# Editing a minibinder against HNH endonuclease

The target is HNH endonuclease: MYKILNAQKTAANRLGVTIKPSRLKNKKLDVFKKGVKVASIGDIRYNDFHIYRKLEREGKVPKGTANERRNLYKLRHNQECRAKGTPGFYACNILW

The starting binder: MISFSEFIRQLSKLSGISEEDQKPESKFLRRFHSKGGTPEQLAIFLKYEREGREPPFPLSNFQ

Modelled complex:
Amino acid sequence: MYKILNAQKTAANRLGVTIKPSRLKNKKLDVFKKGVKVASIGDIRYNDFHIYRKLEREGKVPKGTANERRNLYKLRHNQECRAKGTPGFYACNILW
Amino acid sequence: MISFSEFIRQLSKLSGISEEDQKPESKFLRRFHSKGGTPEQLAIFLKYEREGREPPFPLSNFQ
Repeated sequence: MYKILNAQKTAANRLGVTIKPSRLKNKKLDVFKKGVKVASIGDIRYNDFHIYRKLEREGKVPKGTANERRNLYKLRHNQECRAKGTPGFYACNILW
Repeated sequence: MISFSEFIRQLSKLSGISEEDQKPESKFLRRFHSKGGTPEQLAIFLKYEREGREPPFPLSNFQ
């Protein structure tokens, strides 16, 4: 089960949504707005910013990896990161 | 080493990310370029990240 961090809950609250571990086996989080699920985000096969930060702390990847992967993600997905209300918007702002 | 402007232009051609869409990440791109990173190398990183794969060389070489 994907572990939700306090920083992720804070980011979700700023966006007007709440998050729970996804009921879908292949997804990380379900996103709810006013009690209605509006997205399931993050494929469990792939890392995200917070997983990279954990791997850095464990010495499994070099320090700075999480920041650089975030930069690549936001460069690649810059349109989605600004498309409010879409699954990509929530993935960008909650998982990255 | 090519100029930063030429780096951005070539990256746009190789990656499909417009120069305008690159602007929000200018700080990262200038650092990558200043450390000797090429548009070709960054386009490779972008491809592997899009596919969820680890690239063939470490990103830390350009921090």

Every structure and binding outcome here is a computed prediction, and none comes from an experiment.

## E25M

Does E25M reduce predicted binding to the target?

Result: No, it increases it. In a binder loop, Glu25 lies against the target's Lys74 and Leu75. Methionine keeps both neighbours and also reaches target Asn71. A flexible, nonpolar chain probably suits the surface around Leu75 better than a carboxylate does. This mutant becomes the reference, the design on which further edits are made.

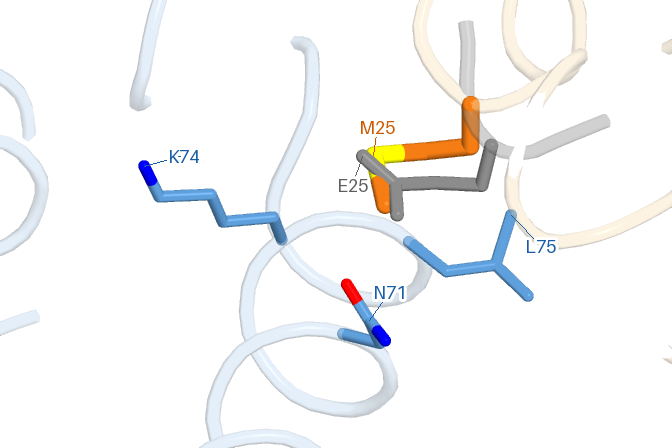
E25M, with the old side chain in gray, the new one in orange, and target Asn71, Lys74 and Leu75 in blue. Only one of the repeated predictions is pictured each time, with dashes for its possible hydrogen bonds; the text follows the consensus of the predictions, so the two can differ.

## R50K

Does R50K strengthen or weaken the modelled complex?

Result: It does neither, so the reference stays. Arg50, in the binder's fourth helix, rests against target Arg76, and lysine does the same. Both are long and positively charged, which may be why the exchange matters so little.

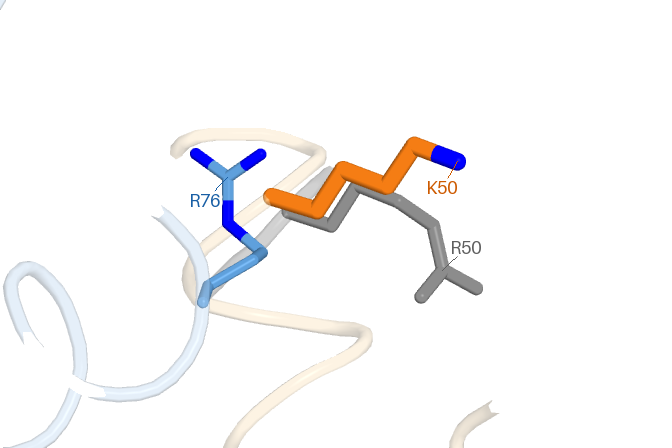
R50K beside target Arg76.

## L46F and R50M

Is predicted binding worse or better with L46F and R50M?

Result: Worse, and neither is kept. From the binder's fourth helix, Leu46 touches target Leu72 and Leu75, while Arg50 meets target Arg76. The mutant cannot be placed reliably, so its contacts are unknown. The phenyl ring may crowd the target leucines, but either edit could be responsible.

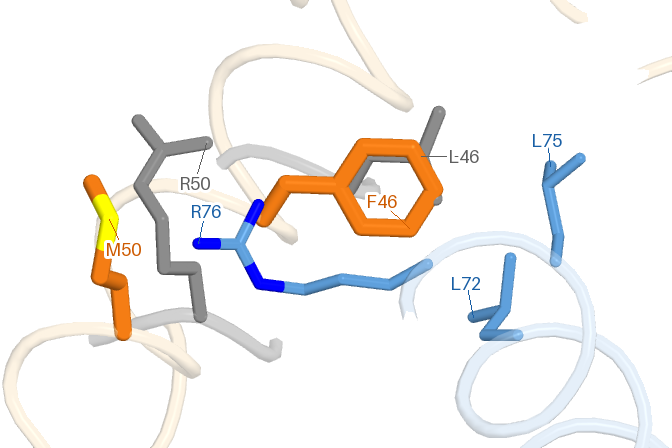
L46F and R50M with target Leu72, Leu75 and Arg76.

## Q22L and M25F

Does predicted binding survive Q22L and M25F intact?

Result: No, it weakens, and both are dropped. Gln22, in the binder's second helix, only grazes target Leu75, whereas binder Met25 spans target Asn71, Lys74 and Leu75. How the mutant docks is uncertain. A rigid ring might follow this surface less well than methionine, though its effect cannot be separated from that of Q22L.

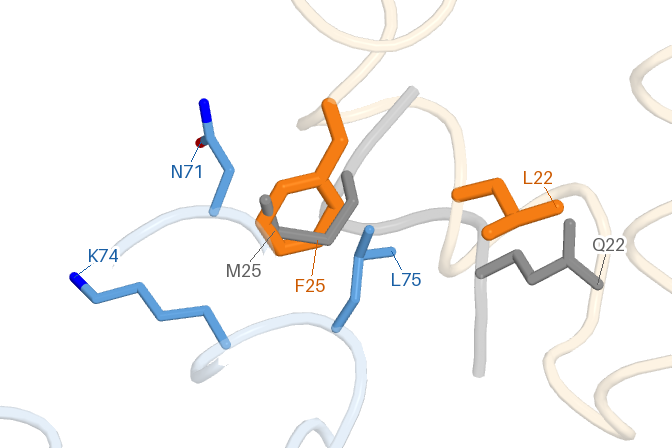
Q22L and M25F with target Asn71, Lys74 and Leu75.

## F45A and E54G

Suppose the budget covers only mutants expected to improve binding. Does F45A with E54G qualify?

Result: It qualifies; predicted binding goes up. In the binder's fourth helix, Ala45 still touches target Leu72, as phenylalanine does. In the following loop, Gly54 gives up glutamate's salt bridge to target Arg69 and hardly meets that residue. Elsewhere, binder Pro24 settles against target Asn78, and binder Leu29 against target Leu75. Removing bulk may let the binder seat differently, though neither edit can be credited alone. Both enter the reference.

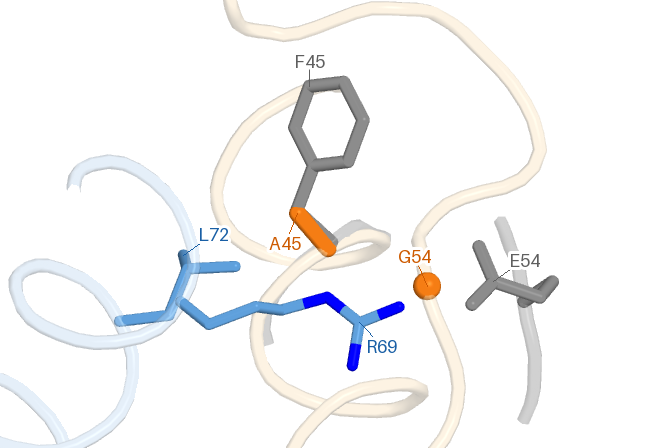
F45A and E54G with target Arg69 and Leu72.

## F28Y and E49V

Do F28Y and E49V reduce predicted binding?

Result: No, it holds at about the same level, and the reference stays. In the binder's third helix, tyrosine takes over Phe28's contact with target Asn71. In its fourth, Glu49 lies against target Leu72 and Tyr73 and forms a salt bridge with target Arg76. Valine keeps the packing but loses the bridge, suggesting that this charge pair is dispensable, unless Tyr28 compensates.

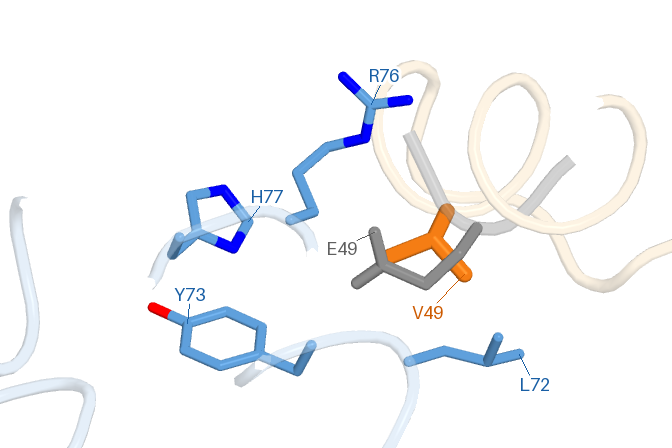
E49V with target Leu72, Tyr73, Arg76 and His77.

## S60D

Is S60D expected to strengthen or weaken the complex?

Result: Neither, and it is not kept. Ser60, in the binder's terminal loop, has a backbone hydrogen bond with target Glu68, while aspartate finds no lasting partner. Binder Phe62 gains contact with target Glu68 and Leu72, as binder Leu59 leaves Leu72 and binder Gln63 leaves Glu68. These gains and losses plausibly cancel.

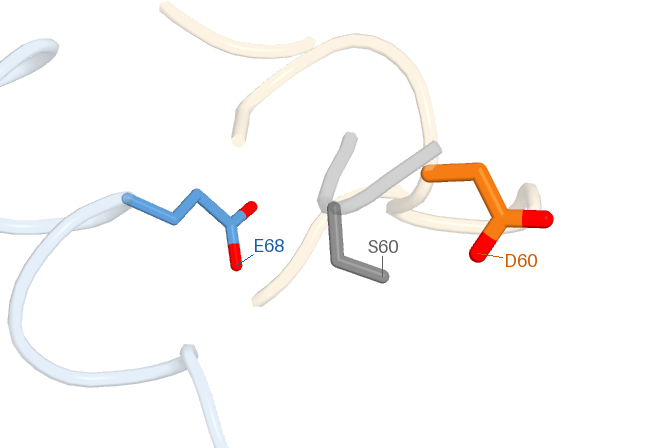
S60D with target Glu68.

## F28N and S60Q

Is computed binding worse or better with F28N and S60Q?

Result: Better, and both join the reference. Yet the direct contacts fade: binder Asn28 only brushes target Asn71, where the ring packed, and binder Gln60 trades the backbone hydrogen bond with target Glu68 for a glancing touch. The benefit may arise elsewhere. Binder Leu46 gains a backbone hydrogen bond with target Arg76, and binder Phe62 gains both packing and a backbone hydrogen bond with Asn71. Which edit drives this shift is unresolved.

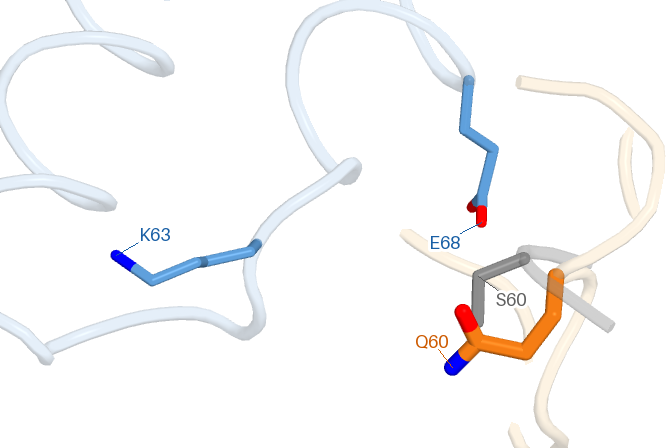
S60Q with target Lys63 and Glu68.

## E49S

Does modelled binding survive E49S intact?

Result: Yes, and it improves, making this mutant the reference. Binder Ser49 stays against target Leu72, lets go of target Tyr73, and replaces the salt bridge to target Arg76 with a hydrogen bond. Binder Leu46 loses its backbone bond to that arginine. A small hydroxyl may satisfy Arg76 without the cost of fitting a longer, charged chain into the interface.

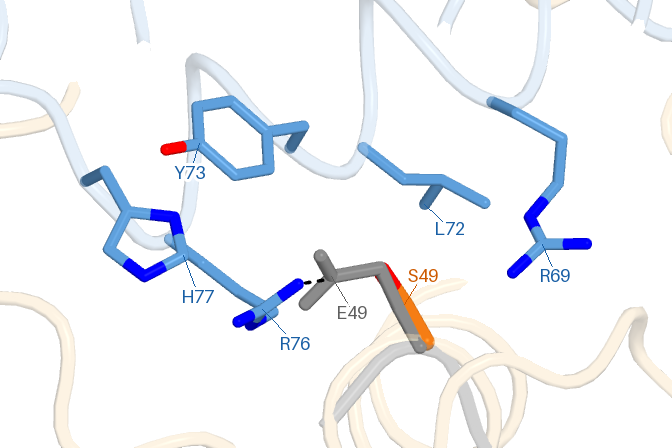
E49S with target Arg69, Leu72, Tyr73, Arg76 and His77.

## K47Y and L59F

If only improvements are worth paying for, does K47Y with L59F qualify?

Result: It doesn't; predicted binding falls sharply, and both are discarded. Neither lysine nor tyrosine at position 47, in the binder's fourth helix, holds a steady target contact. In the terminal loop, Phe59 keeps leucine's contact with target Leu72 but loses its packing and backbone hydrogen bond with target Glu68. Binder Phe62 gains target Leu75, and binder Arg50 escapes the nearby positive charge of target Arg76, but these changes apparently cannot compensate. Losing Glu68 is a plausible cause, although K47Y may contribute.

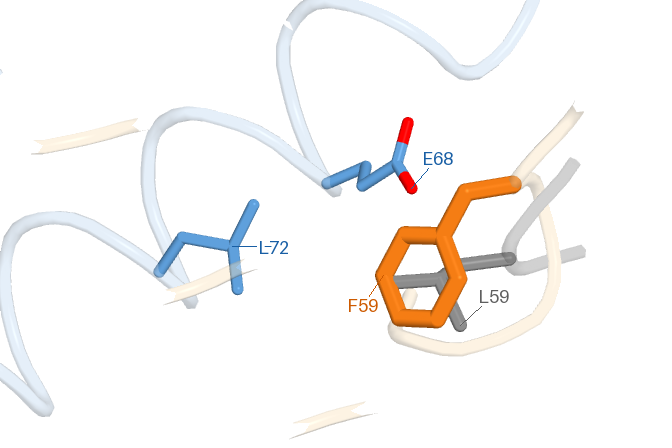
L59F with target Glu68 and Leu72.

## P24A

Does P24A reduce predicted binding?

Result: Yes, greatly, so proline stays. Pro24, in a binder loop, leans on target Asn78, and the alanine mutant has no dependable placement. Proline restricts the backbone, so it may both supply a contact and hold neighbouring Met25 in position.

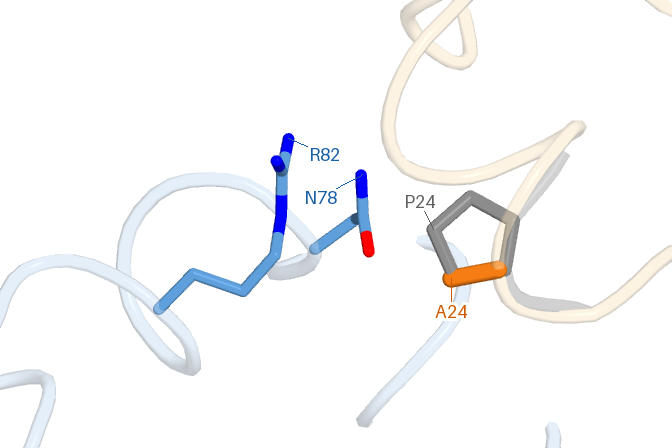
P24A overlaid on the reference's pose, with target Asn78 and Arg82.

## L46W

Does L46W strengthen or weaken the modelled complex?

Result: It weakens it severely and is dropped. Binder Leu46 nestles among target Leu72, Leu75 and Arg76; with tryptophan, no trustworthy arrangement emerges. The site probably lacks room for a large ring, a reading that also fits the earlier mutant containing L46F.

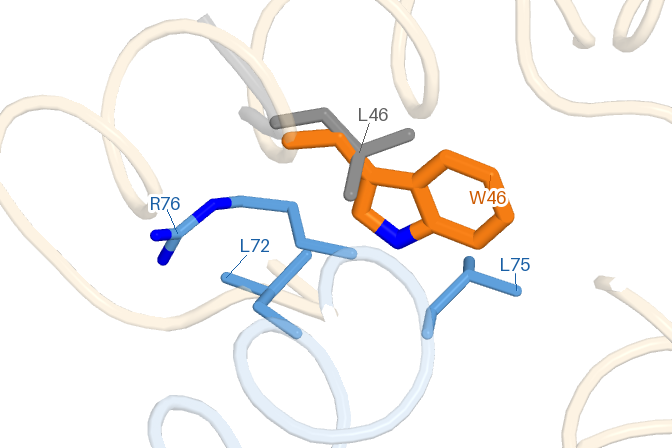
L46W overlaid on the reference's pose, with target Leu72, Leu75 and Arg76.

## L59D

Is predicted binding worse or better with L59D?

Result: Far worse, so leucine remains. Binder Leu59 touches target Glu68 and Leu72 and has a backbone hydrogen bond with Glu68. Aspartate retains only a faint touch on Glu68, probably because it offers little nonpolar surface and brings like charges together. New contacts, from binder Asp21 to target Asn78 and from binder Gln22 and Phe62 to target Leu75, do not rescue it.

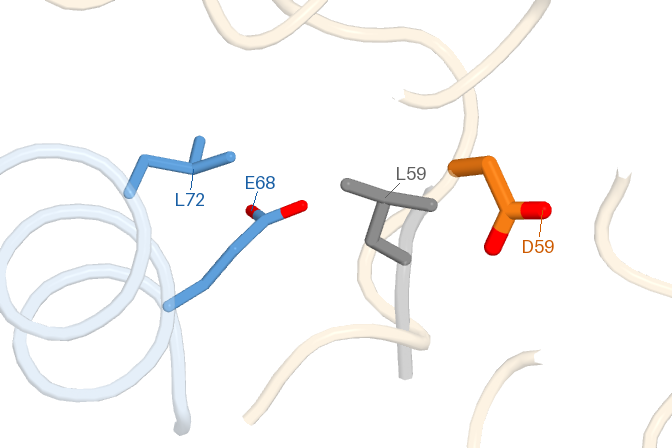
L59D with target Glu68 and Leu72.

## P24L and N28Q

Does computed binding come through P24L and N28Q intact?

Result: No, it weakens, and the reference stands. Binder Leu24 keeps proline's contact with target Asn78 and adds target Arg82, while binder Gln28, like asparagine, only skims target Asn71. Binder Asp21 and Met25 gain packing against target Asn78 and Lys74, respectively. These contacts do not explain the decline. Lost proline rigidity would fit with P24A, but N28Q may also matter.

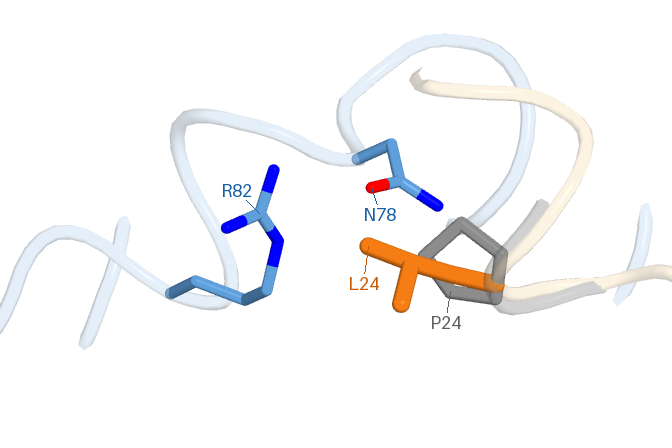
P24L with target Asn78 and Arg82.

## S49Q

On a budget reserved for better predicted binders, does S49Q earn a place?

Result: It doesn't; predicted binding drops steeply. Binder Ser49 touches target Leu72 and hydrogen-bonds to target Arg76, whereas the glutamine mutant cannot be positioned with confidence. Extra length may hurt, but cannot be the whole story, since similarly sized glutamate is tolerated in earlier designs, perhaps thanks to its salt bridge. Serine stays.

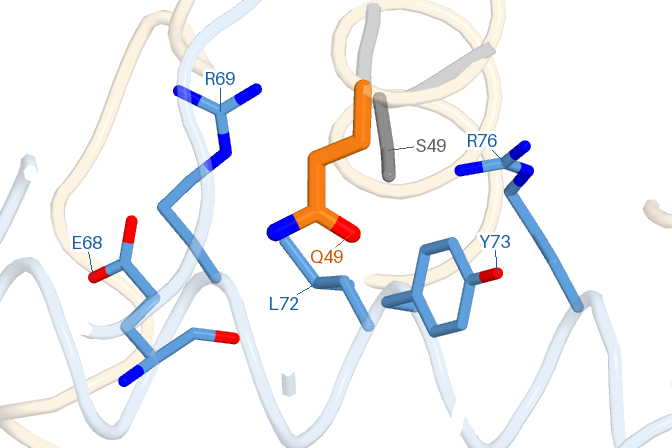
S49Q overlaid on the reference's pose, with target Glu68, Arg69, Leu72, Tyr73 and Arg76.

## I17V

Does I17V reduce modelled binding?

Result: Yes, by a large margin, and it is not kept. In this binder loop, isoleucine and valine both touch target Leu75, but the mutant loses the backbone hydrogen bond between binder Asp21 and target Asn78. The shorter chain may shift the adjoining segment, though the contacts hardly account for so large a loss.

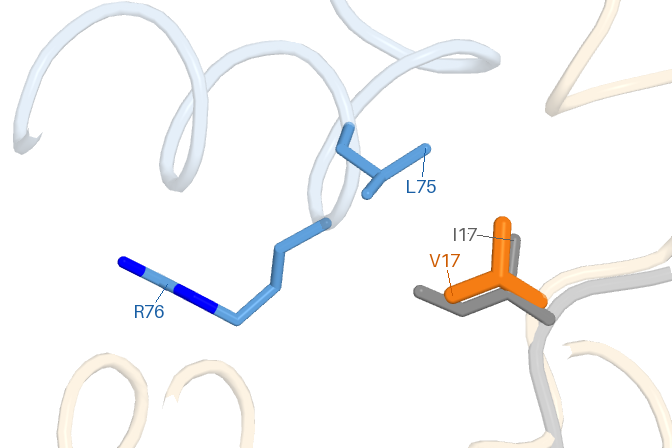
I17V with target Leu75 and Arg76.

## What the target wants from a binder

The best design is the reference reached with E49S. It carries E25M, F28N, F45A, E49S, E54G and S60Q, and is predicted to bind far better than the start.

Its sequence: MISFSEFIRQLSKLSGISEEDQKPMSKNLRRFHSKGGTPEQLAIALKYSREGRGPPFPLQNFQ

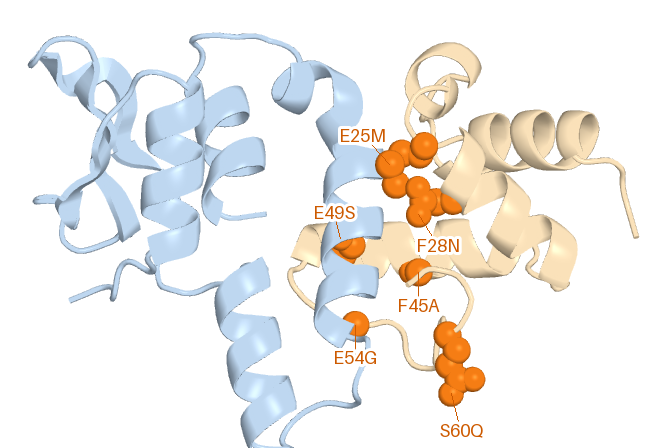
The whole final complex, with the target in pale blue, the binder in pale orange, and side chains that differ from the start as orange spheres.

The predictions favor covering target Leu72 and Leu75 with nonpolar, mostly aliphatic side chains: isoleucine at binder position 17, methionine at 25, and leucine at 46 and 59. They also favor proline at 24, against target Asn78, and a small hydrogen-bonding serine at 49, facing target Arg76.

Polar contacts border this patch. Binder Asp21 hydrogen-bonds with target Asn78 and Gln79 and forms a salt bridge with target Arg82, while binder Leu59 and Phe62 make backbone hydrogen bonds with target Glu68 and Asn71, respectively. Asp21 and Phe62 are never edited, so their importance is inferred from structure alone. The binder's Ala45 with Gly54, and Asn28 with Gln60, are supported only as pairs.

The predictions argue against tryptophan at binder position 46, glutamine at 49, aspartate at 59, valine at 17 and alanine at 24. Phenylalanine at 25, 46 or 59 and leucine at 24 also look unfavorable, though each is tested only alongside another edit.